The binder covers a surface of the target, an ABM domain-containing protein, formed by the edge of a beta strand and several nearby helices. Every effect on binding described here, like every structure, is a computational prediction and has not been measured.

Target sequence: MAFYSWIFNRLLYSWSIMMEIRIVASVQAKPEFINDVAAAVRQVVAPSRQEAGNLQYELHEELNKTGSFVFFERWKSQEAINEHEQTAHFRALVAQLEGKIDGMDIKLLQTIA

Starting binder sequence: EIIVDLLRDMMDMVKRLIRDTFIENGLSPEFMITKLKIKELDRETGRYRVIADVQNEKVPNSRFVFLFRFRSRLRRQ

At the start, the binder's second strand pairs with the target's backbone from Asp102 to Leu108, and its helix lies against target Val94 and Leu97. All swaps are in the binder. Each variant is built on and compared with the reference, the best design so far.

## Variant 1: positions 5 and 39

What happens on changing aspartate 5 to phenylalanine and lysine 39 to histidine?

Result: Predicted binding is greatly reduced. Binder Asp5, in a loop, only grazes target Ala95 and Glu98, while binder Lys39, on the pairing strand, grazes target Asp102 and Gly103. The variant cannot be placed reliably on the target, a loss these light contacts do not explain.

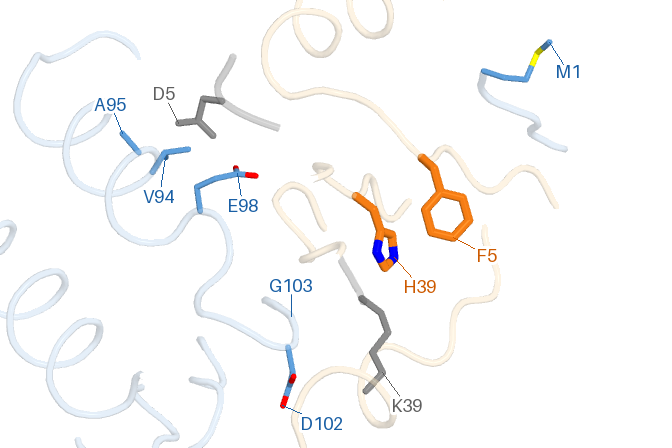
Aspartate 5 to phenylalanine and lysine 39 to histidine, overlaid on the earlier pose, with old side chains gray, new ones orange, and target residues including Glu98 and Asp102 blue. The close-ups each come from a single predicted structure, whose polar contacts are dashed; the text follows the consensus of the predictions, so the two can differ.

## Variant 2: position 8

How does arginine 8 to leucine fare in the binder's helix?

Result: Predicted affinity increases, and this becomes the reference. Where Arg8 only brushes target Val94, Leu8 rests against both target Val94 and Arg91. A nonpolar side chain probably suits this patch better than a positive charge beside another arginine. The binder shifts, bringing its Met11 onto target Val94 and its Asp12 into a salt bridge with target Arg91, while its Leu6 loses hold of target Glu98.

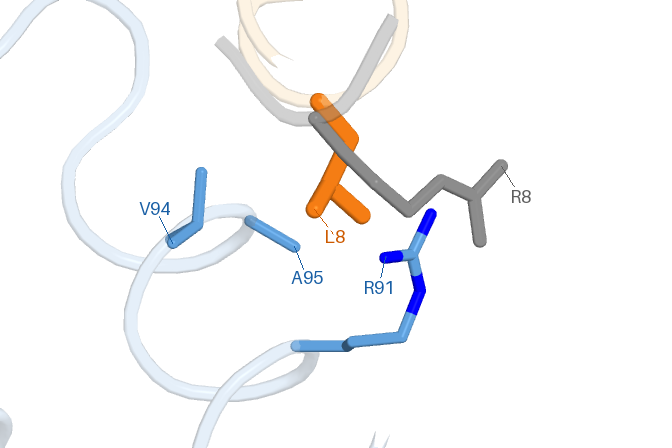
Arginine 8 to leucine beside target Arg91, Val94 and Ala95.

## Variant 3: position 57

What does glutamate 57 to leucine do in a binder loop?

Result: Predicted affinity decreases sharply. Glu57 has no consistent target partner in the reference, yet with Leu57 the model finds no dependable arrangement of the complex. The contacts offer no explanation, though a nonpolar residue might disturb the loop's shape.

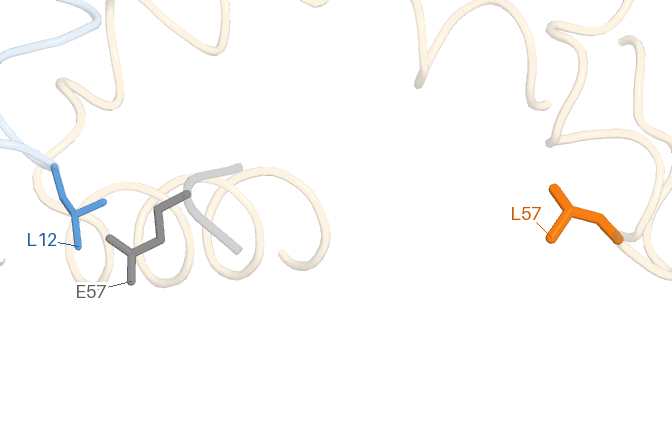
Glutamate 57 to leucine, overlaid on the earlier pose, with target Leu12.

## Variant 4: positions 35 and 37

What follows from lysine 35 to arginine and lysine 37 to arginine on the pairing strand?

Result: Predicted binding is much reduced. In the reference, Lys35 lies against target Lys107 and Lys37 forms a salt bridge with target Asp105. Both swaps preserve charge, yet the binder's placement becomes uncertain, for reasons the contacts do not reveal.

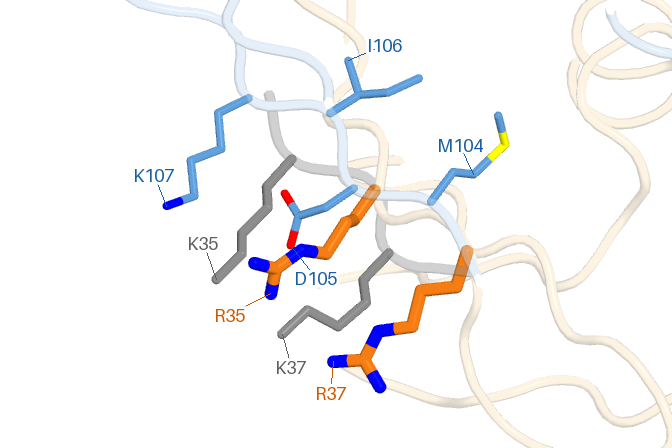
Lysine 35 to arginine and lysine 37 to arginine, overlaid on the earlier pose, with target Asp105 and Lys107.

## Variant 5: positions 35 and 58

And if lysine 35 to arginine comes with lysine 58 to aspartate?

Result: Predicted binding is improved, and both swaps join Leu8 in the reference. Arg35 stays against target Lys107, despite their like charges, and takes over from binder Lys37 the salt bridge to target Asp105. In the loop, where Lys58 has no regular partner, Asp58 pairs with target Arg10. Either charge pair could contribute, as could a new backbone hydrogen bond from binder Phe31 to target Tyr13.

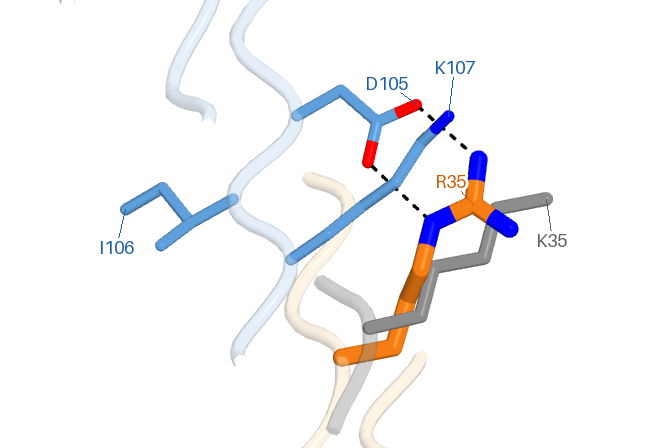
Lysine 35 to arginine beside target Asp105, Ile106 and Lys107.

## Variant 6: positions 37, 58 and 60

How do lysine 37 to isoleucine, aspartate 58 to tyrosine and proline 60 to serine fare together?

Result: Predicted affinity decreases greatly, and no reliable complex emerges. In the reference, Lys37 touches target Asp105, Asp58 pairs with target Arg10, and Pro60 rests on target Asn9. Losing two complementary charges or proline's stiffness could matter, but the effects cannot be separated.

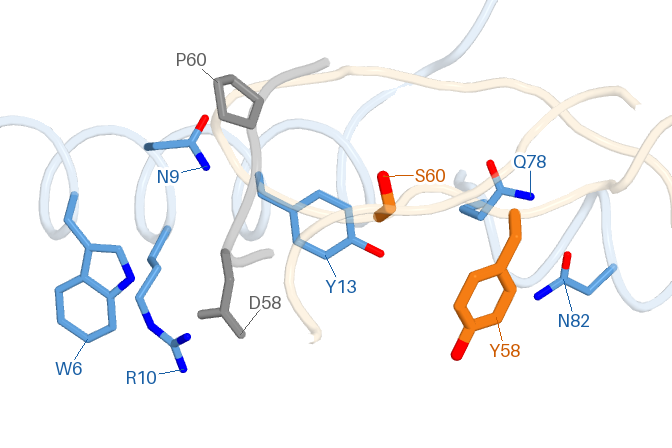
Aspartate 58 to tyrosine and proline 60 to serine, overlaid on the earlier pose, with target Trp6, Asn9 and Arg10.

## Variant 7: positions 33 and 38

What comes of isoleucine 33 to glutamate and isoleucine 38 to threonine on the pairing strand?

Result: The pair greatly reduces predicted binding. Ile33 only skims target Leu108, but Ile38 both lies against target Met104 and hydrogen-bonds to its backbone. The variant has no trustworthy pose, perhaps because the more polar side chains weaken this packing or the binder's own fold.

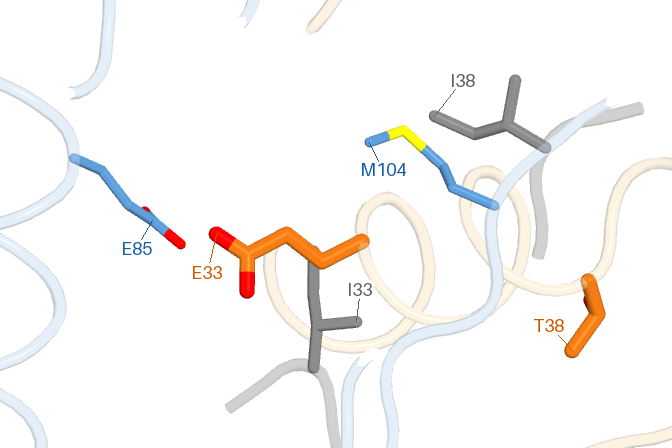
Isoleucine 33 to glutamate and isoleucine 38 to threonine, overlaid on the earlier pose, with target Glu85 and Met104.

## Variant 8: positions 38 and 57

What about isoleucine 38 to histidine with glutamate 57 to aspartate?

Result: Predicted binding is reduced. His38 keeps both kinds of contact with target Met104. In this reference, Glu57 makes a backbone hydrogen bond to target Asn9, a salt bridge to target Arg10 and contact with target Tyr13; Asp57 holds none of them. The binder shifts, and its Asp58 also loses its salt bridge. The loop thus seems the likelier cause, although neither swap is tested alone.

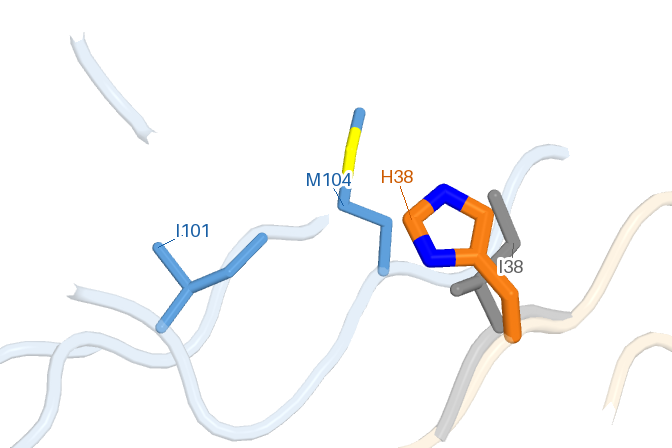
Isoleucine 38 to histidine beside target Ile101 and Met104.

## Variant 9: position 70

How does phenylalanine 70 to leucine fare on the binder's fourth strand?

Result: Predicted binding is essentially unchanged, so the reference stays. Both side chains scarcely reach target Glu98, suggesting that the aromatic ring adds little to this interface.

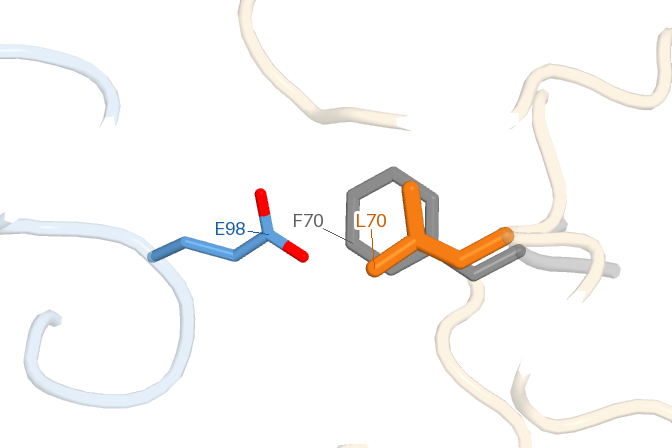
Phenylalanine 70 to leucine beside target Glu98.

## Variant 10: position 43

What is the effect of arginine 43 to alanine in a binder loop?

Result: Predicted affinity stays about the same, and the swap is not kept. Arg43 forms a salt bridge with target Glu32 but also presses against the like-charged target Lys30, which Ala43 hardly reaches. Removing an attraction and a repulsion together may cancel out.

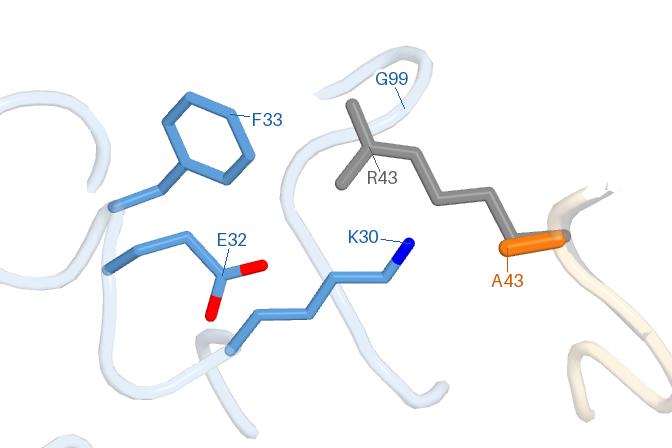
Arginine 43 to alanine beside target Lys30 and Glu32.

## Variant 11: position 70

What does a positive charge bring, with phenylalanine 70 to arginine?

Result: There is little change in predicted binding, and the reference stands. Arg70 turns a glancing contact with target Glu98 into a salt bridge, while binder Leu7 stops resting on that glutamate. The trade may be even, or the bridge may be worth little where water competes for the charges.

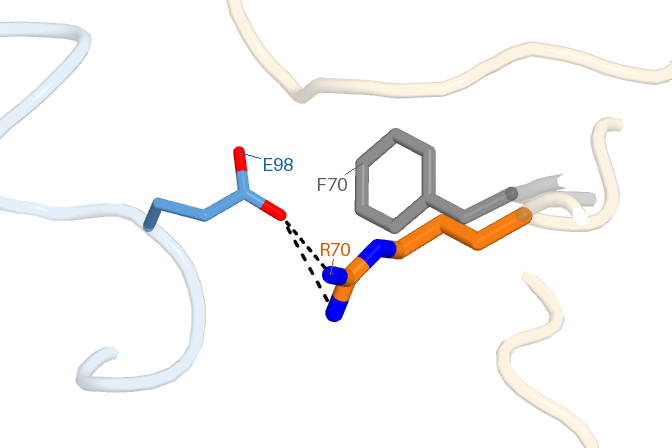
Phenylalanine 70 to arginine beside target Glu98.

## Variant 12: positions 35 and 36

How does the pairing strand respond to arginine 35 to glycine and leucine 36 to phenylalanine?

Result: Predicted affinity decreases. Phe36 retains leucine's backbone bond and packing with target Ile106, but Gly35 gives up the contacts with target Asp105 and Lys107. The pose moves, and binder Phe31 and Gln55 lose contacts with target Tyr13. The missing salt bridge, glycine's flexibility and the bulkier ring are all possible causes.

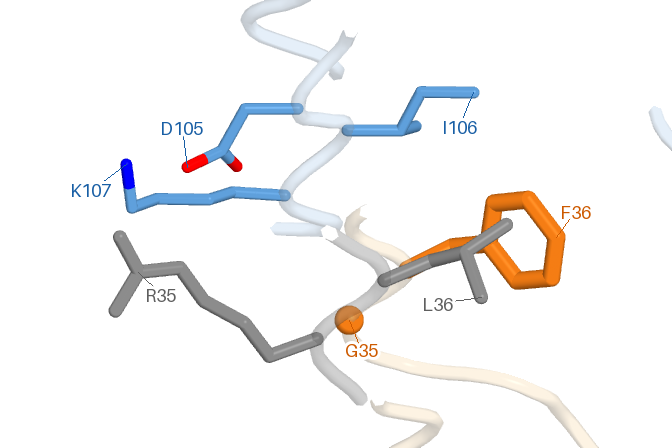
Arginine 35 to glycine and leucine 36 to phenylalanine beside target Asp105, Ile106 and Lys107.

## Variant 13: positions 6 and 7

What do leucine 6 to tyrosine and leucine 7 to glutamate do where the binder's helix begins?

Result: Predicted binding is strongly reduced, with no dependable placement of the binder. Leu6 only brushes target Glu98, whereas Leu7 nestles against target Val94 and Glu98 and makes a backbone hydrogen bond to the latter. Glu7 would plausibly sit poorly between a nonpolar residue and another acid, though Tyr6 may contribute.

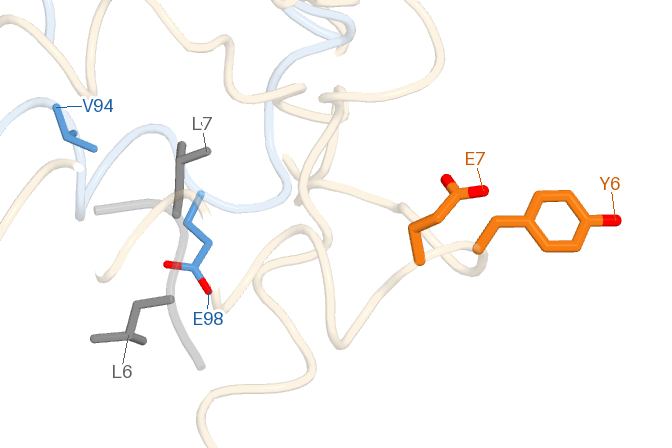
Leucine 6 to tyrosine and leucine 7 to glutamate, overlaid on the earlier pose, with target Val94 and Glu98.

## Variant 14: position 43

What happens when a charge is reversed by arginine 43 to aspartate?

Result: Predicted affinity holds roughly level, leaving the reference in place. Asp43 attracts target Lys30 where Arg43 repels it, but the bridge to target Glu32 disappears. With positive, neutral and negative residues faring alike, this position probably contributes little.

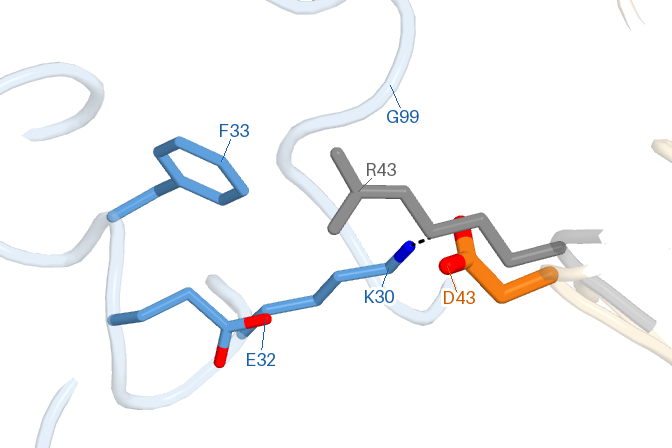
Arginine 43 to aspartate beside target Lys30 and Glu32.

## Variant 15: positions 6, 43 and 56

What comes of three loop swaps, leucine 6 to serine, arginine 43 to alanine and asparagine 56 to histidine?

Result: Predicted affinity increases, and all three enter the reference. Ser6, like Leu6, just grazes target Glu98, and Ala43 sheds arginine's charge interactions. His56 makes a backbone hydrogen bond to target Asn9, which Asn56 only skims. Binder Leu7 also gains contact with target Leu97, and binder Phe70 with target Glu98. Since Ala43 alone changes little, the gain probably involves Ser6, His56 or the combination.

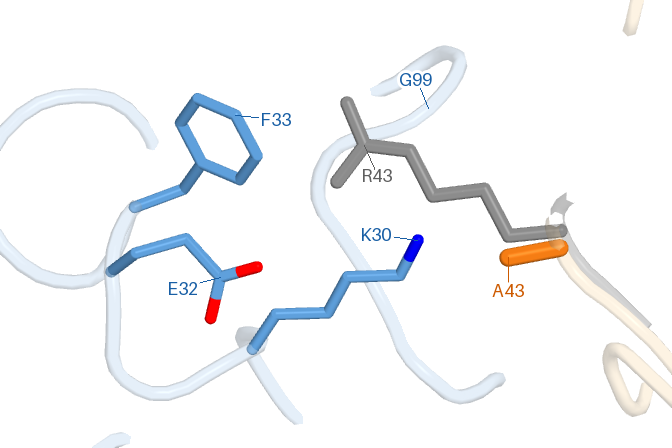
Arginine 43 to alanine with target Lys30, Glu32 and Phe33.

## Variant 16: positions 38 and 57

How do isoleucine 38 to serine and glutamate 57 to valine fare?

Result: Together they reduce predicted binding. Ser38 preserves the backbone bond and contact with target Met104, while Val57 loses glutamate's hold on target Asn9, Arg10 and Tyr13. Binder Leu7 and Phe70 also stop lying against target Glu98. The loop is again a plausible cause, but the smaller side chain at binder position 38 may matter too.

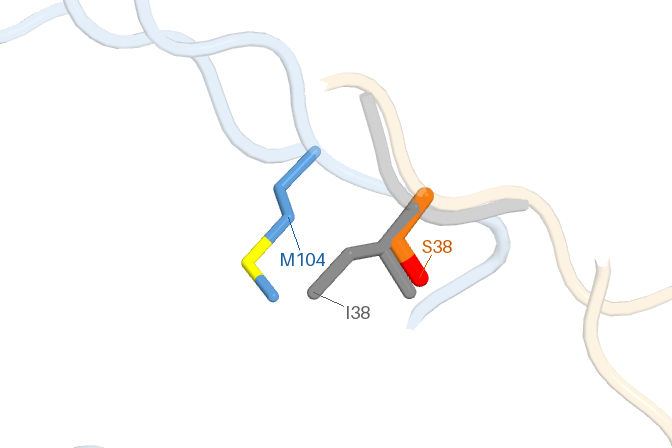
Isoleucine 38 to serine beside target Met104.

## Variant 17: positions 37, 55 and 59

What follows from lysine 37 to arginine, glutamine 55 to arginine and valine 59 to phenylalanine?

Result: Predicted binding is about unchanged, and none is carried forward. Arg37 touches target Asp105 as lysine does, and Phe59 loses valine's faint contact with target Asn9. On the third strand, Gln55 only grazes target Tyr13, whereas Arg55 lies along target Leu12 and Tyr13 and hydrogen-bonds to target Ser16. Added contacts need not raise predicted affinity.

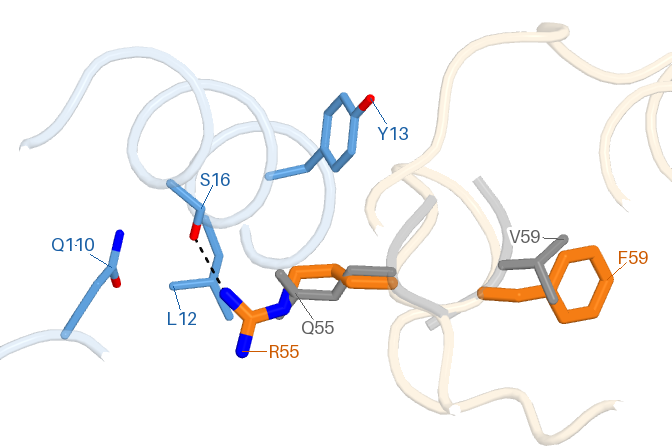
Glutamine 55 to arginine and valine 59 to phenylalanine with target Leu12, Tyr13 and Ser16.

## Variant 18: positions 15, 30 and 36

What is the effect of lysine 15 to arginine, glutamate 30 to isoleucine and leucine 36 to arginine?

Result: Predicted affinity decreases steeply, and the binder's position becomes uncertain. In the reference, helix residue Lys15 pairs with target Glu85, loop residue Glu30 skims target Tyr13, and Leu36 lies against target Ile106. A charge beside that nonpolar isoleucine may be costly, although the swaps are not separated.

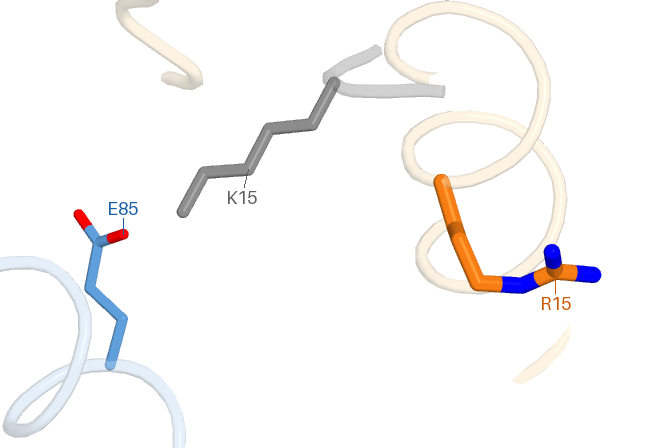
Lysine 15 to arginine, overlaid on the earlier pose, with target Glu85.

## The best design

Variant 15 ranks highest, with predicted binding greatly improved over the start. It carries the swaps to Ser6, Leu8, Arg35, Ala43, His56 and Asp58.

Final binder sequence: EIIVDSLLDMMDMVKRLIRDTFIENGLSPEFMITRLKIKELDAETGRYRVIADVQHEDVPNSRFVFLFRFRSRLRRQ

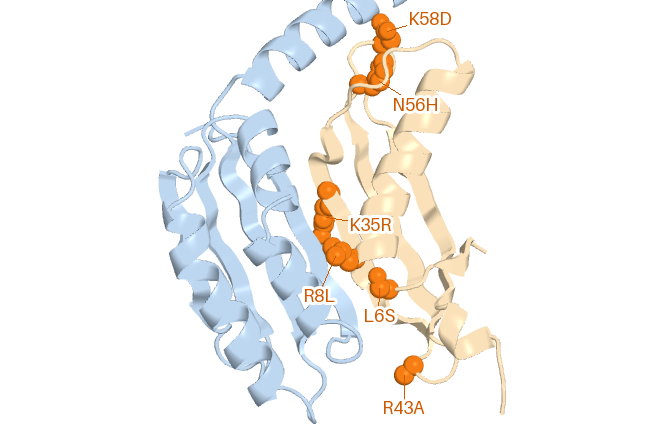
The whole final complex, with the target pale blue, the binder pale orange and side chains that differ from the start as orange spheres.

## What this target wants

The predictions favor nonpolar side chains at binder positions 7, 8 and 11, gathered around target Val94. Leu8 has the clearest support, as the only swap that improves predicted binding on its own. Beside this patch, binder Asp12 and Lys15 complement target Arg91 and Glu85.

Along the target's strand, they favor backbone pairing through binder positions 34, 36, 38 and 40, with nonpolar Leu36 and Ile38 against target Ile106 and Met104, and positive Arg35 facing target Asp105. They also favor an acidic binder loop, with Glu57 and Asp58 at target Arg10 and backbone hydrogen bonds to target Asn9. Much of this evidence comes from combined swaps.

Binder positions 43 and 70 tolerate varied chemistry. The predictions argue against replacing binder Glu57 and, less certainly, against charges at binder positions 7 and 36, glycine at 35, polar residues at 38 and loss of the acid at 58.